# Nanobody design against a Luteimonas DUF6968 family protein

The target is a DUF6968 family protein from an unclassified Luteimonas, possibly represented here by a single domain.

Target sequence: MDEDLPPIPDHDTPTIAERELVLREGEREQAVRVAFGTPRRDVPVADGGHDWRCPLRIVIGGDEIRRQGLGIDSWQALQVAFAIAREELATLAARPGAELRVLGVVLDPAHPELPHRPGPPWIP

Starting nanobody, numbered sequentially rather than by an antibody scheme: EVQLVESGGGLVQPGGSLRLSCTTSTSLFLISVMGWYRQAPGKQRELVASIRNFGVTYYADSMKGRFTISRDNARNTVFLEMNNLTTEDTAVYYCNAKMPGYGNSLISYWGQGTQVTVSS

The predicted pose of the binder on its target:
Amino acid sequence: MDEDLPPIPDHDTPTIAERELVLREGEREQAVRVAFGTPRRDVPVADGGHDWRCPLRIVIGGDEIRRQGLGIDSWQALQVAFAIAREELATLAARPGAELRVLGVVLDPAHPELPHRPGPPWIP
Amino acid sequence: EVQLVESGGGLVQPGGSLRLSCTTSTSLFLISVMGWYRQAPGKQRELVASIRNFGVTYYADSMKGRFTISRDNARNTVFLEMNNLTTEDTAVYYCNAKMPGYGNSLISYWGQGTQVTVSS
């Protein structure tokens, strides 16, 4: 792997967005946390400039997975990081007998970003 | 299962042109830097061109001016237009999708390759 990305310094990934979920597989339940870090312009490119990346951490029952989204700006890096997070959550939900839940609601694996709060809607 | 499907190779005379195509899934296309590599007999695989998901391109120096990489986001397809071909362009051409993996790793996915032969 001669093409690894440079590491992100340990002190420099404050969380800007997060979601807590529960992964249920039969009787086993594991906490899942998805956290996005501040996008950073530190990915070297061939012309001598830098692209952006958005750090992504996923913690499943104490085990941490680190990913990152790449983009030409912070907007695109975030978009790619969300796409990666969706794919990771879809993979968890695809395990035999698995469910992902947020606030007690089972998520649709095709749209794991769209939970709703049970009960009446907010009224102004 | 990642699949990259190349097409458009074949036999062409010197001075001729070919257009290669590579199609993949929507999610891989969104996440990845797409590119073309080639491998001639007895040579190492070399980068020809790459294109990022917003259309910024890179070309190896020897390819500039003759080859054009482009993408069609609606069809999840990347193209390589090759002009003024010479016998030295004879090679198997491979589509590549490169994305960040776990940690700081980069992952490459490769097509099966399409043969381009430039011969009289």
């Amino acid at each position: 792997m001669d093409e690894d990305l440079p590491p992100i310094p340990d002190h420099d990934t404050p969380t800007i967005a997060e979601r807590e979920l529960v992964l249920r597989e039969g009787e086993r339940e594991q906490a899942v946390r998805v956290a996005f870090g501040t996008p950073r312009r530190d990915v070297p490119v061939a012309d001598g400039g830098h692209d952006w990346r958005c750090p992504l951490r996923i913690v499943i029952g104490g085990d941490e997975i680190r990913r990152q989204g790449l983009g030409i700006d912070s907007w695109q890096a975030l978009q790619v990081a969300f796409a990666i997070a969706r794919e990771e959550l879809a993979t968890l939900a695809a395990r035999p007998g698995a469910e992902l839940r947020v606030l007690g609601v089972v998520l649709d694996p095709a749209h794991p970003e769209l939970p709703h709060r049970p009960g009446p809607p907010w009224i102004p | 299962e990642v699949q990259l499907v190349e097409s458009g190779g074949g036999l062409v005379q010197p001075g001729g042109s070919l257009r290669l195509s590579c199609t993949t899934s929507t999610s891989l296309f969104l996440i990845s830097v797409m590119g073309w590599y080639r491998q001639a007999p007895g040579k190492q695989r070399e980068l020809v061109a790459s294109i990022r998901n917003f259309g910024v391109t890179y070309y190896a120096d020897s390819m500039k001016g003759r080859f054009t990489i482009s993408r069609d986001n609606a069809r999840n397809t990347v193209f390589l237009e090759m002009n003024n071909l010479t016998t030295e362009d004879t090679a198997v051409y491979y589509c590549n999708a490169k994305m960040p993996g776990y940690g700081n790793s980069l992952i490459s996915y490769w097509g099966q390759g399409t043969q381009v032969t430039v011969s009289s």

All structures and effects on binding described here are computed predictions, not measurements.

## CDR3 and the target's N-terminal loop and strand

The first step introduces L106Y into CDR3 of the starting nanobody, and predicted binding is much weaker. The original leucine rests against E3 and L5 in the target's N-terminal loop, whereas the tyrosine variant cannot be placed reliably on the target. A larger side chain with a polar tip may fit this spot poorly, but no dependable contacts are available to test that idea. The starting design remains the template.

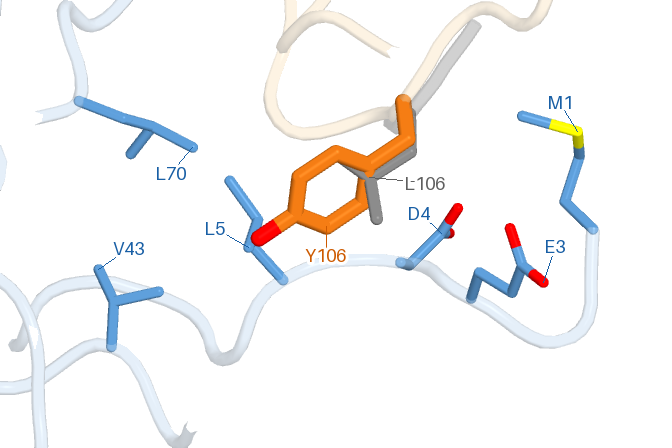
Binder mutation L106Y near target E3, D4 and L5, with the variant overlaid on the earlier pose; in the close-ups, old side chains are gray, new ones orange and target residues blue. The close-ups each come from a single predicted structure, whose polar contacts are dashed; the text counts only contacts that most of the models share.

Step 2 combines P100S and G103E, both in CDR3, and the modelled interface improves. Serine keeps the proline's backbone hydrogen bond to target R67 and its packing on L70, while exchanging packing on Q68 for a hydrogen bond to that residue's backbone. Glutamate preserves the glycine's main-chain bonds to target R66 and Q68 and adds packing against R66. In CDR1, binder F29 settles onto target Q79, V80 and A83, although binder I31 leaves target I84 and binder L106 leaves target E3. A closer polar fit along the target strand is a plausible explanation, but the mutations cannot be credited separately. Both enter the template.

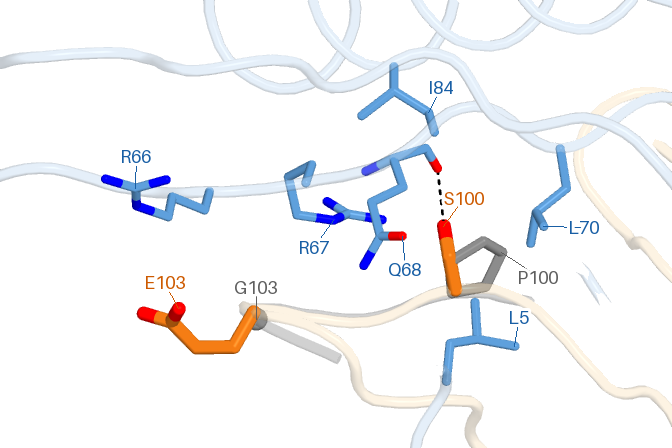
Binder mutations P100S and G103E beside target R66, R67, Q68 and L70.

In step 3, Y102E and L106P together are predicted to impair binding severely. In the template, binder Y102 lies against target I65 and R67 and hydrogen-bonds to E88, while binder L106 contacts target L5. The variant has no trustworthy binding geometry. Glutamate would remove the ring and bring a negative charge near target E88, and proline would constrain the loop's backbone. Either could be responsible, and neither is kept.

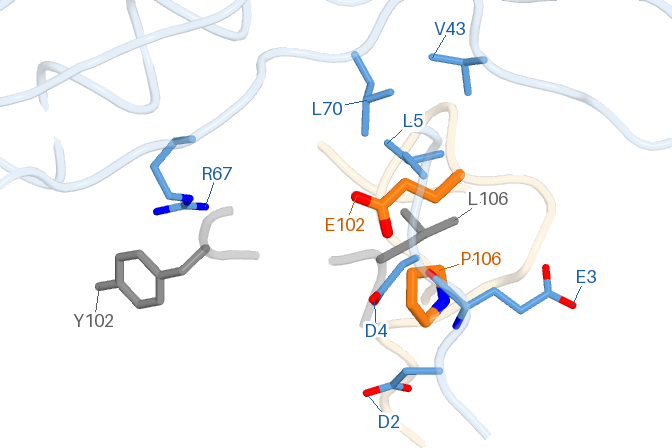
Binder mutations Y102E and L106P, overlaid on the earlier pose, with target E3, L5 and R67.

## CDR1 and CDR2 around the target's sheet

Step 4 makes the CDR1 mutation S32W, and predicted binding is stronger. Serine touches only L70 of the target. Tryptophan keeps that contact, extends to V43 and D51, and forms a hydrogen bond with D51. The indole appears well suited to a patch where hydrophobic side chains adjoin an acid, since it offers both a broad nonpolar face and an NH donor. W32 is carried forward.

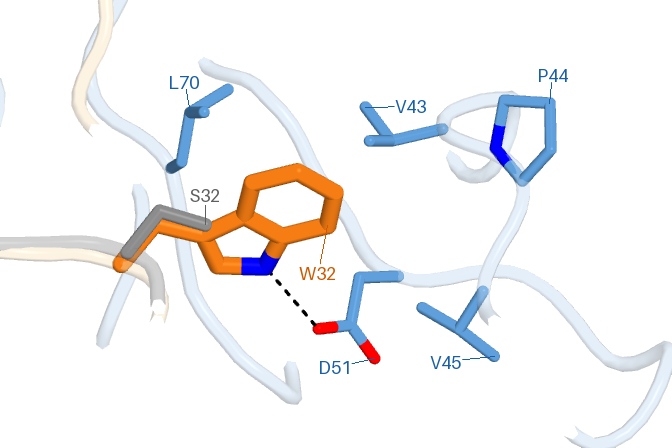
Binder mutation S32W among target V43, V45, D51 and L70.

When step 5 pairs W32Y with F54M in CDR2, the modelled interface deteriorates sharply. Tyrosine holds none of the tryptophan's contacts steadily, and methionine lies on target Q76 where phenylalanine lay on I72. The surroundings shift too: binder F29 loses target Q79 and V80, and binder R52 moves from target V45 to I72. Tyrosine may be unable to span the patch that the indole covers, though F54M could share the blame. The template is unchanged.

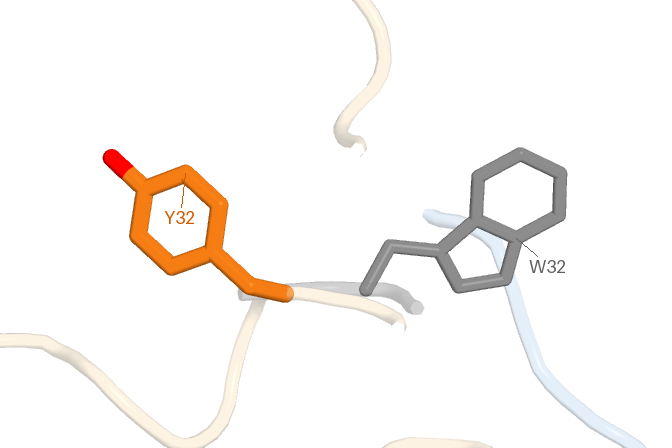
Binder mutation W32Y, with the earlier binder superimposed on the new pose.

## CDR3 along the target's strand

Step 6 tests S100Q with Y102Q, and predicted binding falls far below that of the template. The serine's hydrogen bonds to target R67 and Q68, and the tyrosine's contacts with target I65, R67 and E88, give way to a complex too uncertain to interpret. Glutamine may be too long for position 100 or a poor substitute for the ring at 102. The pair is discarded.

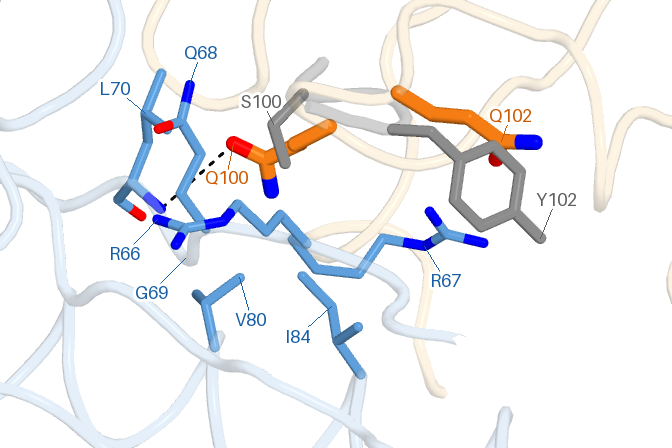
Binder mutations S100Q and Y102Q with target R67, Q68, L70 and I84.

G101F and Y102F, introduced in step 7, make predicted binding much weaker. Binder F101 reaches target I84, but the backbone bonds from binder positions 100 and 101 to target R67 disappear. Binder F102 still leans on target R67 and gains a backbone bond to Q68, yet it leaves I65 and lacks the hydroxyl that bonded to E88. A new salt bridge between binder E103 and target R66 does not compensate. The loop seems to be displaced along the strand, and the template stands.

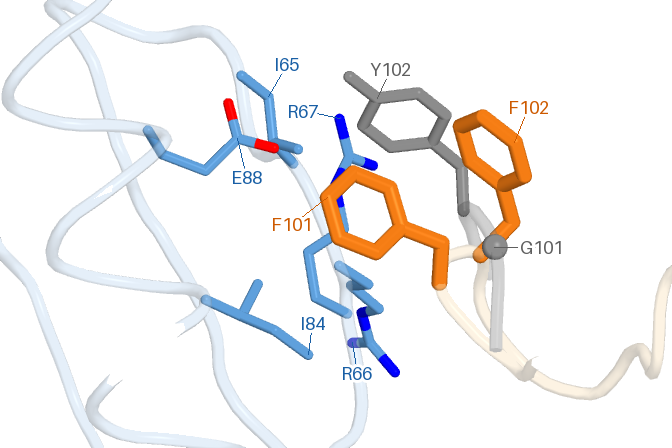
Binder mutations G101F and Y102F near target I65, R67, I84 and E88.

With K98N and S100T in step 8, the modelled interface deteriorates greatly. Binder K98 only grazes target D2, and asparagine finds no lasting partner. Threonine retains the bond to the backbone of target Q68 and packs on Q68 and L70, but loses the bond to R67. Further along CDR3, the hydrogen bonds from G101 to target R67, Y102 to target E88 and E103 to target Q68 also break. The added methyl group may disturb a close fit, or the lysine may support the loop indirectly. Neither mutation is retained.

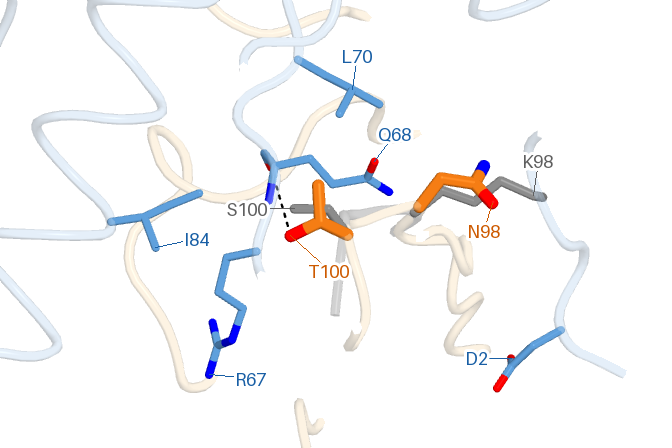
Binder mutations K98N and S100T with target D2, R67, Q68 and L70.

## CDR1 and CDR3 at the target's helix and N-terminal loop

Step 9 introduces L30F alone in CDR1, which is predicted to impair binding greatly. Leucine sits against A83 on the target's helix, while the phenylalanine variant adopts no reliable pose. The contacts do not explain so large an effect, and the template keeps its leucine.

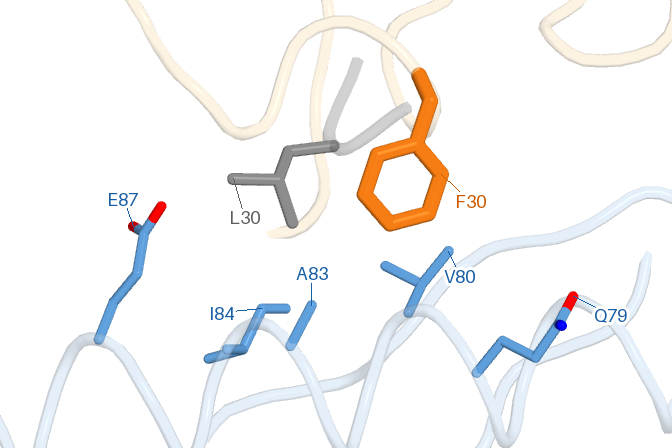
Binder mutation L30F, overlaid on the earlier pose, beside target V80, A83, I84 and E87.

Step 10 combines G101F with L106F, and predicted binding is far weaker. Binder F106 keeps the leucine's contact with target L5 and adds packing and a main-chain bond to E3, so a ring can be accommodated here. Binder F101, however, again trades its bond to target R67 for packing on I84. Binder S100 loses its bonds to target R67 and the Q68 backbone, and binder Y102 leaves target I65. The resemblance to step 7 points toward G101F, without isolating it. Both mutations are dropped.

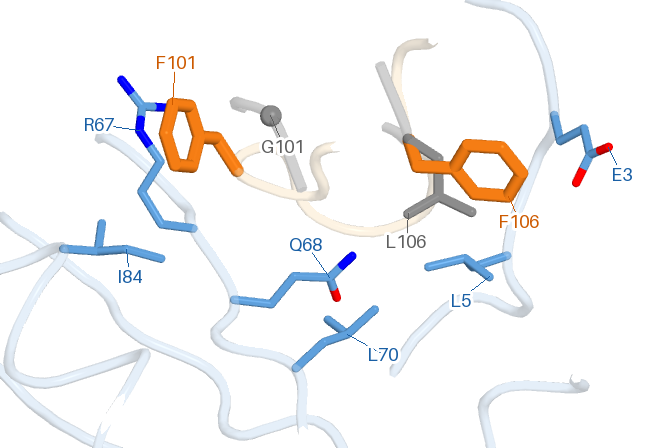
Binder mutations G101F and L106F with target E3, L5, R67 and I84.

For W32M in step 11, the modelled interface deteriorates markedly. Methionine maintains none of the tryptophan's contacts with target V43, D51 and L70. As in step 5, binder F29 leaves target Q79 and V80, and binder R52 leaves target V45, while binder S27 now hydrogen-bonds to target E87. Because this mutation is made alone, it suggests that a flexible hydrophobic chain cannot replace the indole, which may also position its neighbours. W32 stays.

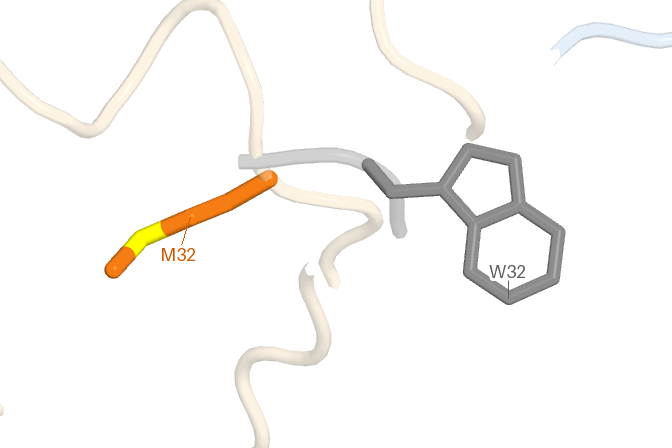
Binder mutation W32M, with the earlier binder superimposed on the new pose.

Step 12 joins L30F to S105K in CDR3, and predicted binding is stronger. Phenylalanine extends the leucine's contact with target A83 to I84 and E87. Where serine only brushed target D4, lysine packs against it and forms a salt bridge. Binder Y102 also gains packing on target E88, while binder N104 loses target P7. Since L30F alone fares badly on the same template, S105K makes the difference between these two variants, perhaps by securing the acidic N-terminal loop. Lysine is not tested alone, so the ring's own contribution remains uncertain. Both mutations join the template.

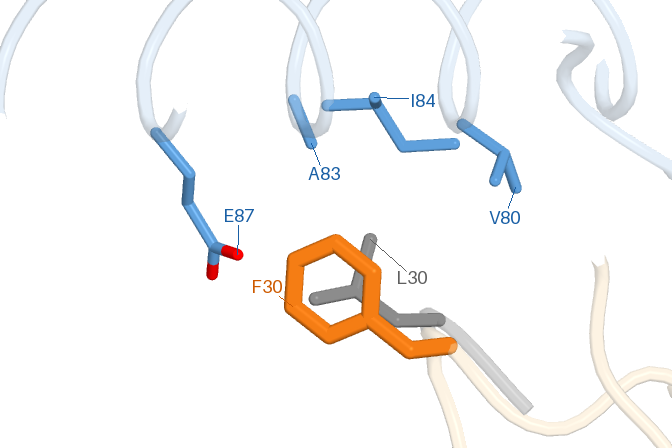
Binder mutation L30F against target V80, A83, I84 and E87.

## CDR2 and CDR3 on the target's strand and adjoining surface

Step 13 makes F54L in CDR2, and predicted binding is essentially unchanged. Leucine packs on target I72 as phenylalanine does, although binder Y102 loses its packing on target E88. This contact apparently needs no aromatic ring. The template keeps F54.

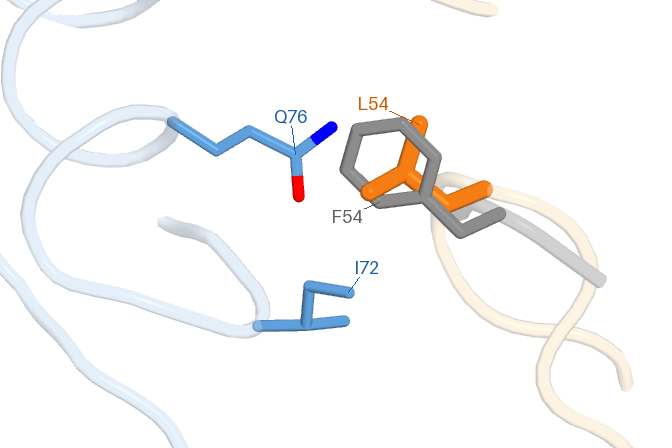
Binder mutation F54L beside target I72 and Q76.

N53T, in step 14, leaves the modelled interface about as good as before. Asparagine packs on target Q76, and threonine adds a hydrogen bond to it and a contact with I72. Binder R52 also gains a salt bridge to target D47. These additions bring no clear predicted benefit, for reasons the contacts do not reveal, and N53 is retained.

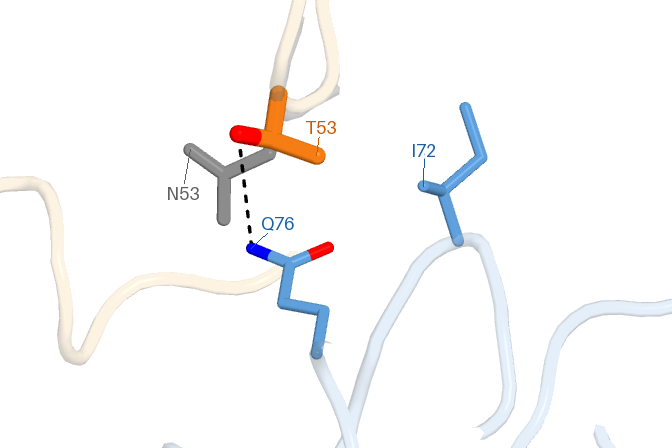
Binder mutation N53T beside target I72 and Q76.

Step 15 places G101K in CDR3, and predicted binding is weaker. The glycine's backbone bond to target R67 dwindles to a glancing contact. Binder S100 loses its bonds to target R67 and the Q68 backbone, and binder Y102 leaves target I65, although binder E103 gains a salt bridge to target R66. Lysine and phenylalanine thus accompany similar disruptions despite their different chemistry, suggesting that the loop needs glycine's small size or backbone freedom. G101 stays.

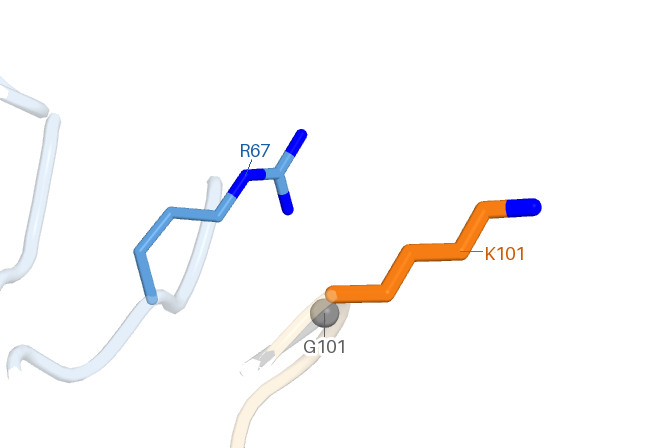
Binder mutation G101K next to target R67.

## The interface as a whole

The best design is the template from step 12, carrying L30F, S32W, P100S, G103E and S105K. Its predicted binding is much stronger than that of the starting nanobody, and its interface is modelled with confidence.

Final nanobody: EVQLVESGGGLVQPGGSLRLSCTTSTSLFFIWVMGWYRQAPGKQRELVASIRNFGVTYYADSMKGRFTISRDNARNTVFLEMNNLTTEDTAVYYCNAKMSGYENKLISYWGQGTQVTVSS

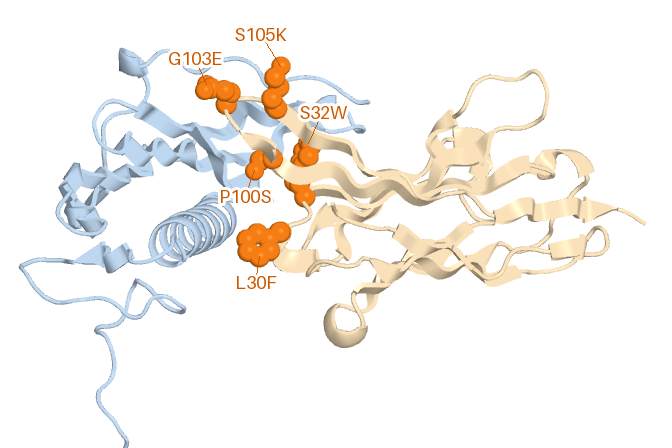
The final complex, with the target in pale blue, the binder in pale orange and side chains that differ from the start as orange spheres.

The predictions favor a CDR3 whose backbone follows target R66 to Q68. This arrangement has a small serine at binder position 100, glycine at 101, tyrosine at 102 to meet target I65, R67 and E88, and glutamate at 103. Against the target's N-terminal loop, binder N104 bonds to the backbone of target L5, a positive lysine at 105 pairs with target D4, and leucine is the best-supported choice at 106.

In CDR1, they favor tryptophan at 32, covering target V43, V45 and L70 while bonding to D51. Binder F29 and F30 cover the target's helix, with F30 supported only alongside K105. In CDR2, binder R52 forms a salt bridge with target D51 and binder Y58 rests on target A46 and D47. Position 53 tolerates asparagine or threonine, and 54 phenylalanine or leucine.

The predictions argue against replacing binder W32, adding a large side chain at 101 or placing tyrosine at 106. Enlarging S100 and replacing Y102 also look unfavorable, though only paired mutations support this. New contacts appear to be of little value when they cost the backbone hydrogen bonds to target R67.